The target is general odorant-binding protein 57c-like from the housefly, *Musca domestica*; the sequence shown may be one domain of it: MIHAECLEKHELTENEFQEMAEKMSLDIDNRFKCYMHCMMSGYGHLNESGKIVIEKIQEQQYLPERHVEIFTECGEQHEAVEDQCEYVFTLSTCVMAQIRKEAEERMG

The binder is a nanobody, and its starting sequence serves as the initial baseline: QVQLQESGGGLVQAGGSLRLSCAASGSISSLEAMGWYRQAPGKEREFVATILDDGNTKYADSVKGRFTISRDNAKNTVYLQMNSLKPEDTAVYYCAVLPWALIIFAGDPLYWGQGTQVTVSS

Predicted starting complex, target first:
């Protein structure tokens, strides 16, 4: 429901979405960044200023507590980003990089 | 397309054990979260357990200490070891996954299996 609505709103086809989600490169299409913002907004994860609402992130059952903490740290680190779609994208790359770094340290 | 294949369900007496498996296949190249939900007759689907590719896990309070989730990243397979089973554990168990890029943004898993029946007799 929210997934399909956000794809339509930002003029993405399902094929384009899957291609961009697998690509995960620095030149990600701005439509995909705004799709990501649309998704977070639709689940209530963003306030009226477009910034994360930590309490809503904490309610997600399959997101471990450590990942919620990383979310909080990344949100604070990038709070000054003005473009809301860019904010969400920058936040997500910050979170994913830190999660991968910690996973490598545990395996290393 | 992501495809999920559950197996390992069945009938077991209270106090017994079952091990569920779910293999993920298709075009998805990075899986962040794999997990299990269950739905008992007349009830809403509820969270059971999740494991991420970094090894972090989370369990519903009702199964903590009895169920263990694990994964084999080489096979893109998640397992649920269910011990000390109770009649209240009777449900259809669904495998669910969320691709890496979406774990932060989606409030619900995006891809679901067809489910496997677990029945615990008293």

Residues are numbered sequentially along each chain as shown. All structures here are modelled and all outcomes are computer predictions; no binding measurement supports them.

The site on the target is built mostly from helices, with a few loop residues at its edge. Nonpolar side chains dominate its middle: Phe17, Ala21, Phe32, Met36, Met39, Phe71, Val95 and Met96. Charged and polar groups, among them His67, Arg100, Glu102 and Arg106, lie along one side, and a loop running from Gln61 to Pro64 lies nearby. In the starting model, the third binding loop (CDR3) of the nanobody supplies the greasy contacts: Trp100 lies against target Met24 and Met96, Leu102 against Phe17 and Tyr35, Ile104 against Phe71 and Ser92, and Phe105 against Met36, Met39, Met40 and Val88. The second loop (CDR2) faces the polar side. There, binder Asp54 hydrogen-bonds to target His67 and forms a salt bridge with Arg106, while Lys58 hydrogen-bonds to the backbone of Gln61.

The mutant S29H + W100L + A106F shows a predicted loss, so the baseline is unchanged. Binder Ser29, in CDR1, only grazes target Glu22. Trp100 is a broad aromatic contact for Met24 and Met96, and Ala106 is a small residue near Met39, Tyr43, Gln60 and Tyr62. The model gives no trustworthy placement for the mutant, so its new contacts cannot be described. A plausible inference is that Phe is too bulky where Ala106 sits, but the three substitutions are not separated.

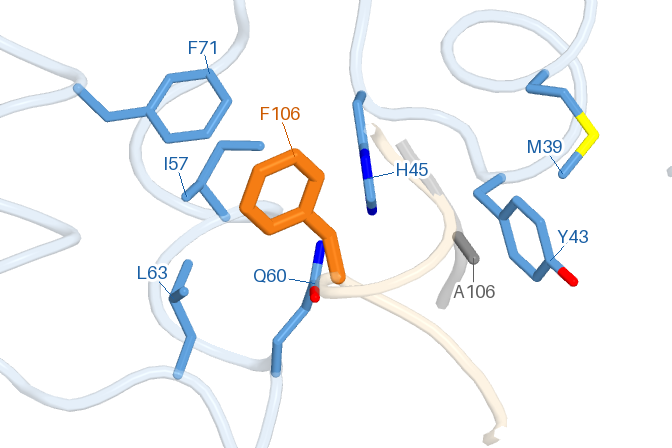
Close-up of A106F laid onto the earlier design's pose, near target Met39, Tyr43, His45 and Phe71, with the old side chain gray, the new one orange and the target's residues blue. In every panel, a dashed line is a polar contact in that particular model; some don't hold up in repeat predictions, and the text doesn't count them.

In the next mutant, D54L + K58Y + F105Y, predicted affinity is much lower, and the baseline stays in place. D54L removes the negative charge that pairs with target Arg106, along with the hydrogen bond to His67. K58Y removes the lysine that bonds to the backbone of Gln61, and F105Y adds a hydroxyl to a ring resting among methionines and Val88. Again the mutant's pose is unreliable. The lost charge at position 54 is a likely contributor, though the other two substitutions may share the blame.

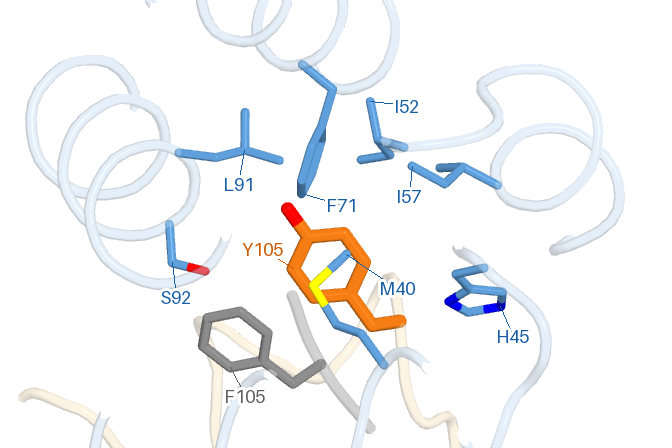
Close-up of F105Y, with target Met40, His45, Ile57, Phe71 and Leu91 among the residues drawn.

A101E + F105R puts two charged residues into CDR3. The result is a predicted loss, and the baseline is kept. Ala101 has only slight contact with target Ala21, whereas Phe105 is buried against Met36, Met39, Met40 and Val88. No dependable pose shows where Glu101 and Arg105 go. The probable reason is polarity: a charged arginine suits a patch of methionine and valine poorly.

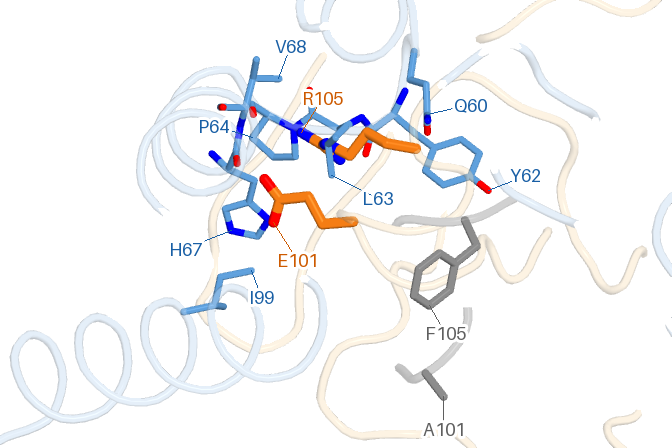
Close-up of F105R and A101E laid onto the earlier design's pose, near target Tyr62, Leu63, His67 and Ile99.

L52Y + D54L + A106H is another mutant with a large predicted loss, and it is not carried forward. In the baseline, Leu52 of CDR2 rests on target Pro64 and His67, beside the Asp54 that engages His67 and Arg106. Ala106 is small and makes only light contact. The mutant has no reliable pose. Leucine cannot replace aspartate's charge opposite Arg106, which may explain much of the drop; the effects of Tyr52 and His106 stay hidden within the combination.

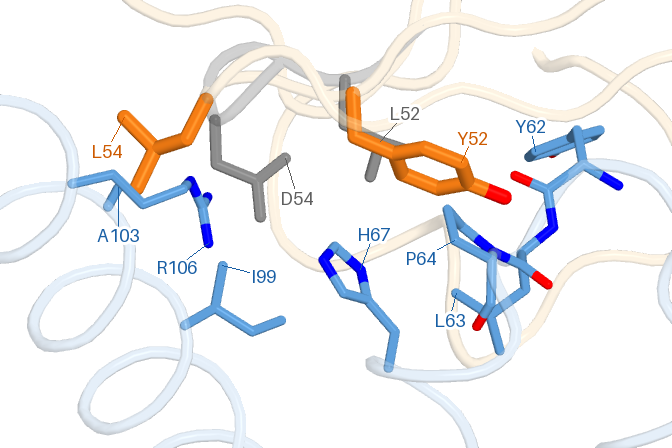
Close-up of D54L and L52Y laid onto the earlier design's pose, near target Pro64, His67, Ala103 and Arg106.

With L52Y + D53I, two neighbouring CDR2 residues change while Asp54 is retained. The mutant brings a large predicted gain and becomes the new baseline. Tyr52 keeps the contact with target Pro64 and His67 and adds a hydrogen bond to the backbone of Tyr62. Asp53 had no steady partner on the target; Ile53 now rests on Ala103. Elsewhere, binder Glu32 forms a salt bridge with Arg100, while Asp54 loses its salt bridge with Arg106 and sits near the like-charged Glu102. The gain plausibly reflects tyrosine's mix of aromatic and polar character together with a nonpolar residue at 53, but the two are not tested apart.

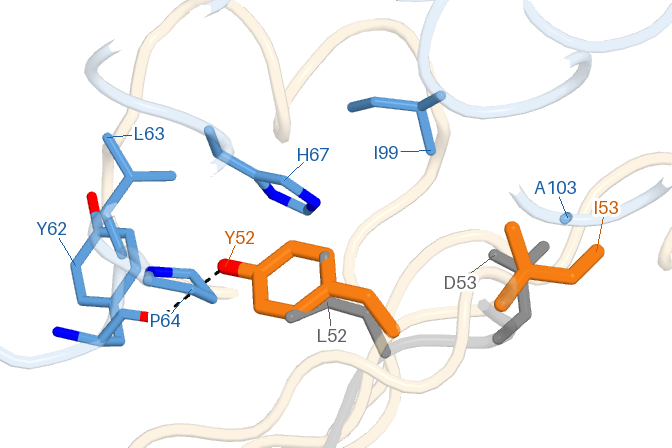
Close-up of L52Y and D53I, near target Tyr62, Pro64, His67 and Ala103.

Against this baseline, S30G + I104G leaves predicted affinity about level, and the baseline does not move. Ser30 merely brushes target Arg100, and Gly30 has no steady contact. The larger change is at 104, where isoleucine lies against Phe71, Ser92, Val95 and Met96 but glycine only grazes Tyr62. Binder Tyr111 gains a hydrogen bond to Glu14. The contacts do not readily explain why stripping away the isoleucine side chain costs so little here.

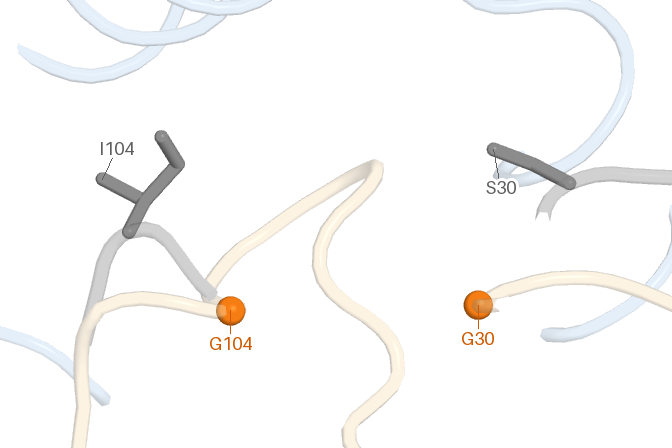
Close-up of I104G and S30G with the old binder laid onto the new pose; no target residue is close enough to be drawn.

W100P + I103V also produces no real predicted change, so it is not adopted. In this baseline Trp100 covers target Ala21, Met24, Phe32, Met36 and Met96; Pro100 keeps only Met96. Ile103 has no steady contact, and Val103 lightly touches Phe71. Both replacements are nonpolar, which may be why they are tolerated, even though proline reaches much less of the target than tryptophan.

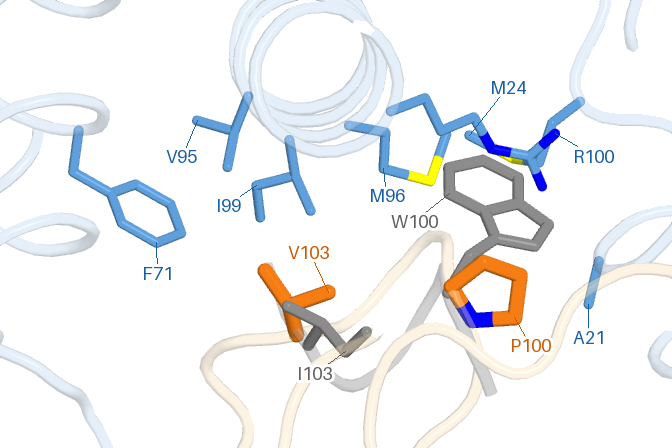
Close-up of W100P and I103V, near target Ala21, Met24, Phe71, Val95 and Met96.

The S27D + L110M mutant is likewise predicted to bind about as well as the baseline, which is retained. Asp27 comes close to target Glu22, a like charge, where Ser27 had made slight contact. Leu110 rests on His3 and Phe17; Met110 keeps Phe17 but not His3. Binder Lys58 also loses its hydrogen bond to the backbone of Leu63. The even result fits the close similarity of leucine and methionine, both flexible and nonpolar.

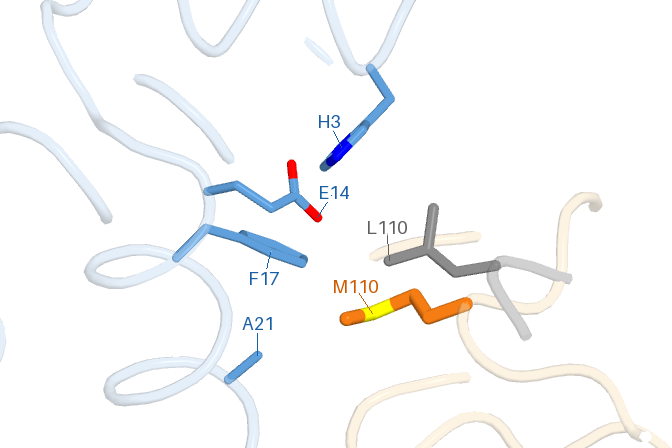
Close-up of L110M, near target His3, Glu14, Phe17 and Ala21.

In Y52S + T57M, the CDR2 tyrosine gives way to a much smaller residue. Predicted affinity is lower, and Tyr52 stays in the baseline. Tyr52 had rested on target Pro64 and His67 and hydrogen-bonded to the backbone of Tyr62; Ser52 keeps only a hydrogen bond to His67. Position 57 just touches Pro64 with either residue. The backbone of binder Gln1 gains a hydrogen bond to Gln18, while Thr50 loses one to the backbone of Tyr62. Serine is probably too small to replace the aromatic surface, although T57M is not excluded as a contributor.

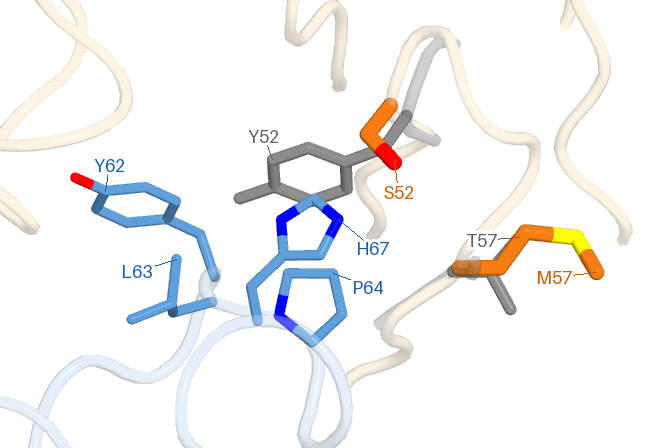
Close-up of Y52S and T57M, near target Tyr62, Leu63, Pro64 and His67.

D54T + L102M gives a predicted loss and leaves the baseline as it was. Asp54 hydrogen-bonds to target His67, touches Ile99, Glu102 and Ala103, and bonds through its backbone to Arg106. Thr54 keeps only Ala103. Met102, by contrast, gains contact with Met39 where Leu102 barely reached Tyr35, and Lys58 bonds to the backbone of Gln61. Those additions do not rescue the mutant, which suggests that uncharged threonine is a poor stand-in for aspartate, with the caveat that L102M is present too.

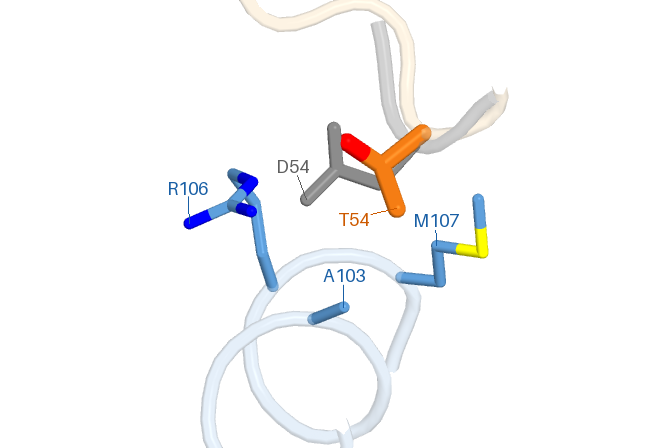
Close-up of D54T with the old binder laid onto the new pose, near target Ala103, Arg106 and Met107.

W100P + A101F + G107P reshapes CDR3 at three points, yet predicted affinity is essentially unchanged and the baseline remains. Pro100 loses all steady contact with the target. Phe101 settles on Ile99, where Ala101 had no steady partner. Gly107 gives up a backbone hydrogen bond to Tyr62, and Pro107 rests on Tyr43 instead. Binder Asn56 gains Arg66, while Lys58 loses the backbone of Leu63. The new nonpolar contacts may offset the lost ones.

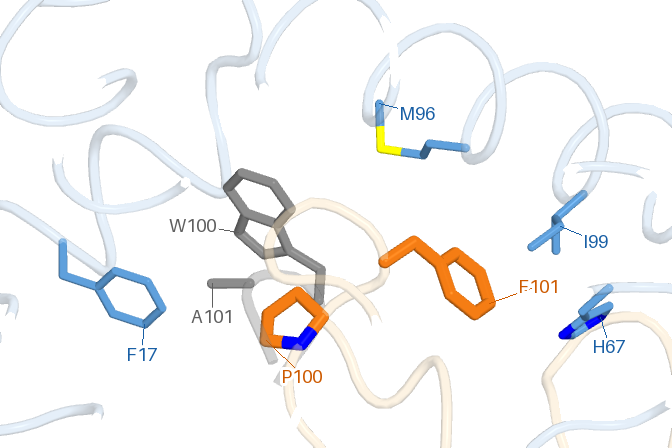
Close-up of A101F and W100P with the old binder laid onto the new pose, near target Phe17, His67, Met96 and Ile99.

The CDR2 mutant T50S + D54T + G55S suffers a large predicted loss, and the baseline holds. Thr50 lies on target Tyr62 and bonds to its backbone, Asp54 has the polar contacts already described, and Gly55 passes close to Arg106. No trustworthy pose shows what the replacements do. Loss of aspartate's charge is again a reasonable suspect, but Ser50 and Ser55 cannot be cleared.

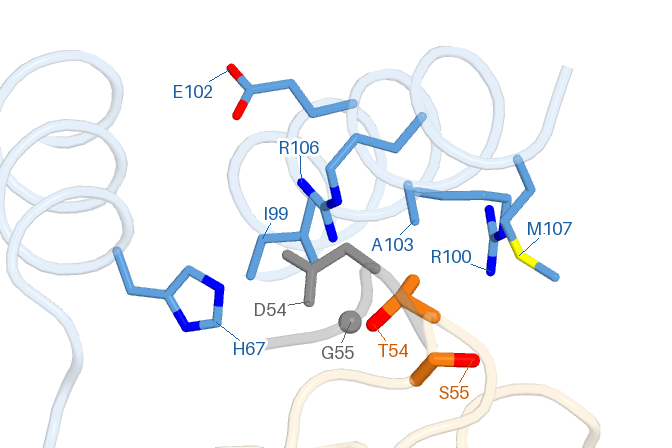
Close-up of D54T and G55S, near target His67, Ile99, Glu102, Ala103 and Arg106.

E32L + A101F + A106S yields a large predicted gain and becomes the new baseline. Leu32, in CDR1, keeps the contact with target Met96 but gives up the salt bridge with Arg100. Phe101 now sits among Phe17, Ala21, Phe32, Tyr35 and Met36, where Ala101 had no steady contact. Ser106 rests on Tyr43. The whole binder shifts: Gln1 and Ser27 gain hydrogen bonds to Gln18 and Glu22, while Tyr52 and Lys58 lose theirs to the backbones of Tyr62 and Leu63. An aromatic ring among other aromatic and nonpolar residues is a likely source of the gain, though no single substitution is isolated.

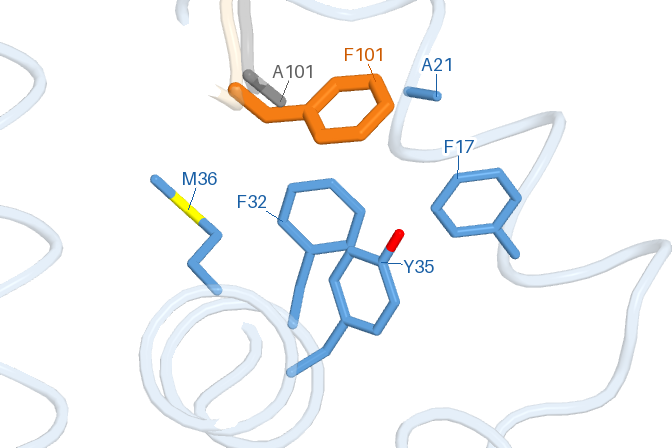
Close-up of A101F, near target Phe17, Ala21, Phe32, Tyr35 and Met36.

From here, S30F + I103P + I104G is a predicted loss, and the baseline is not replaced. Phe30 finds target Phe17, Gln18 and Ala21, and Pro103 trades Ser92 and Val95 for His45 and Ile57 while keeping Phe71. Ile104, however, had rested on His45, Ile57 and Phe71, and Gly104 only brushes Leu63. Contacts from Tyr52 to Ile99, Phe105 to Tyr62 and Ser106 to Tyr43 also disappear. Removing the nonpolar side chain at 104 may hurt in this pose, but I104G was tolerated in the previous baseline, so the cause stays open.

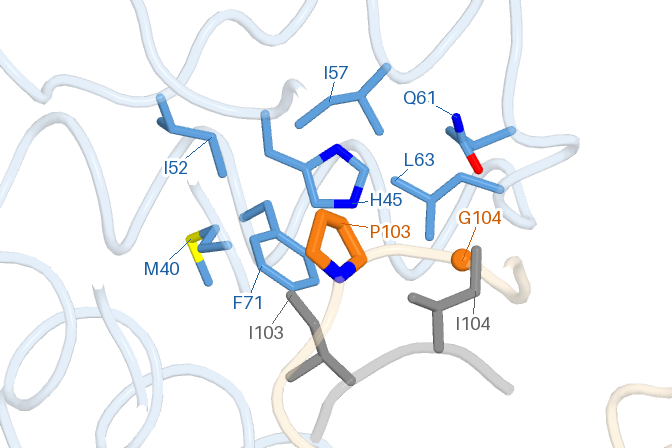
Close-up of I103P and I104G with the old binder laid onto the new pose, near target His45, Ile57, Leu63 and Phe71.

Predicted affinity is also lower for T50V + D108W + L110K, and the baseline persists. Val50 touches target Tyr62 as lightly as Thr50 did. Trp108 gains Met36 and Met39, whereas Lys110 loses Leu110's contact with His3. The binder shifts again, giving up the hydrogen bonds from Gln1 to Gln18 and Ser27 to Glu22, as well as the contact between Tyr52 and Ile99. Charged lysine may be a poor substitute for leucine at 110, but the shifted pose prevents a firm assignment.

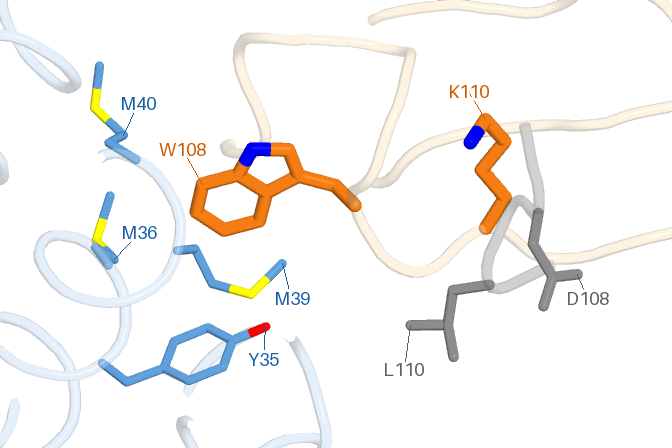
Close-up of D108W and L110K with the old binder laid onto the new pose, near target Tyr35, Met36, Met39 and Met40.

L32Y + I103D + L110G causes a large predicted loss and is not kept. Tyr32 appears well placed, touching target Leu63, His67, Met96 and Ile99 and hydrogen-bonding to His67. Asp103 leaves Phe71, Ser92 and Val95 for Met40, Tyr43 and His45, with a hydrogen bond to His45, and Gly110 loses His3. Ser30, Tyr52 and Lys58 gain hydrogen bonds as the pose shifts. The likeliest weakness is a charged residue replacing a nonpolar one at 103, but the extra polar contacts leave the size of the loss only partly explained.

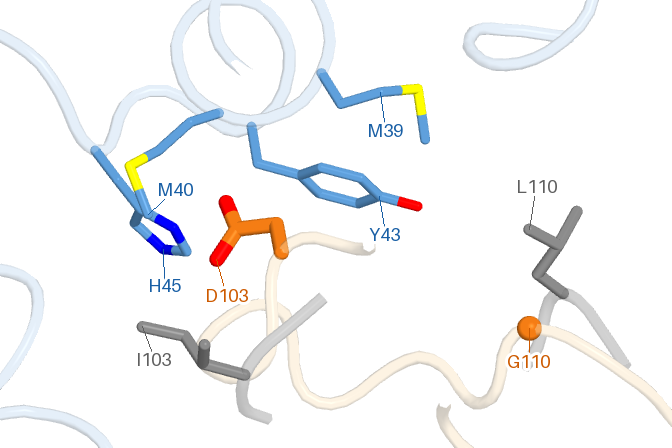
Close-up of I103D and L110G with the old binder laid onto the new pose, near target Met39, Met40, Tyr43 and His45.

D54T + L102M, already seen on the previous baseline, is now made on the current one. The predicted loss is large, and the baseline stands. Asp54 still hydrogen-bonds to target His67 and touches Ile99, Glu102 and Ala103; Leu102 now lies on Met39. The mutant has no dependable pose. Replacing aspartate with an uncharged residue remains the more likely problem, yet the pair never appears without L102M.

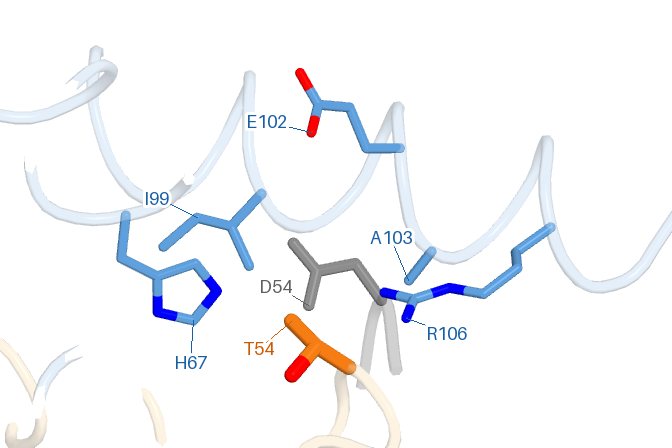
Close-up of D54T, near target His67, Ile99, Glu102, Ala103 and Arg106.

The best design overall is therefore the baseline carrying L52Y, D53I, E32L, A101F and A106S, with a large predicted gain over the start: QVQLQESGGGLVQAGGSLRLSCAASGSISSLLAMGWYRQAPGKEREFVATIYIDGNTKYADSVKGRFTISRDNAKNTVYLQMNSLKPEDTAVYYCAVLPWFLIIFSGDPLYWGQGTQVTVSS

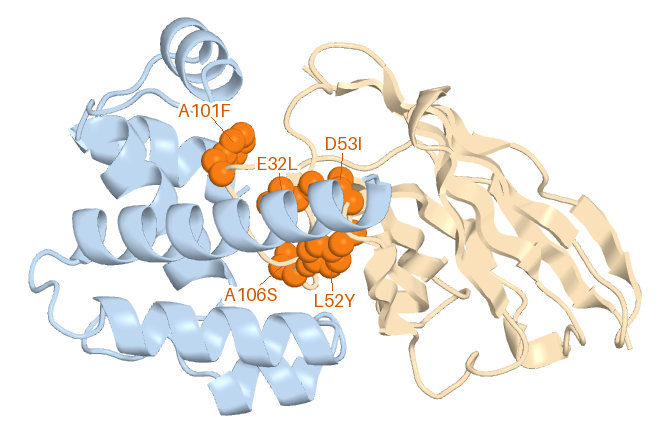
The whole final complex, with the target pale blue, the binder pale orange and the side chains that differ from the start shown as orange spheres.

Taken together, the predictions favor a binder that pairs a greasy CDR3 with a CDR2 that is partly polar. In CDR2, position 54 calls for aspartate, which reaches target His67: every mutant with leucine or threonine there is predicted to lose, although always alongside other substitutions. Position 52 favors tyrosine, whose ring covers Pro64 and His67, over small serine. Isoleucine at 53, resting near Ile99, Arg100 and Ala103, belongs to a favorable pair but is not tested alone.

In CDR3, phenylalanine at 101 suits the pocket formed by Phe17, Ala21, Phe32, Tyr35 and Met36, though its benefit depends on context, since it also appears in a mutant with no change. Positions 103 and 105 appear to want nonpolar side chains; valine is tolerated at 103, while charged residues at either position accompany losses. Position 110 accepts leucine or methionine, and lysine and glycine appear there only in losing mutants. Position 106 seems best kept small, as alanine or serine, because phenylalanine and histidine both accompany losses.

Other positions support looser advice. Trp100 makes broad contact, yet proline there is twice neutral, so contact area alone is a weak guide. Isoleucine at 104 is a sensible default, but the evidence on glycine is mixed. Leucine at 32 is part of a favorable combination even though it gives up a salt bridge. The clearest things to avoid are removing Asp54 and placing charge among the methionines, Phe71 and Val95. New contacts should not be taken as proof of improvement, since several mutants gain them and are still predicted to bind less well.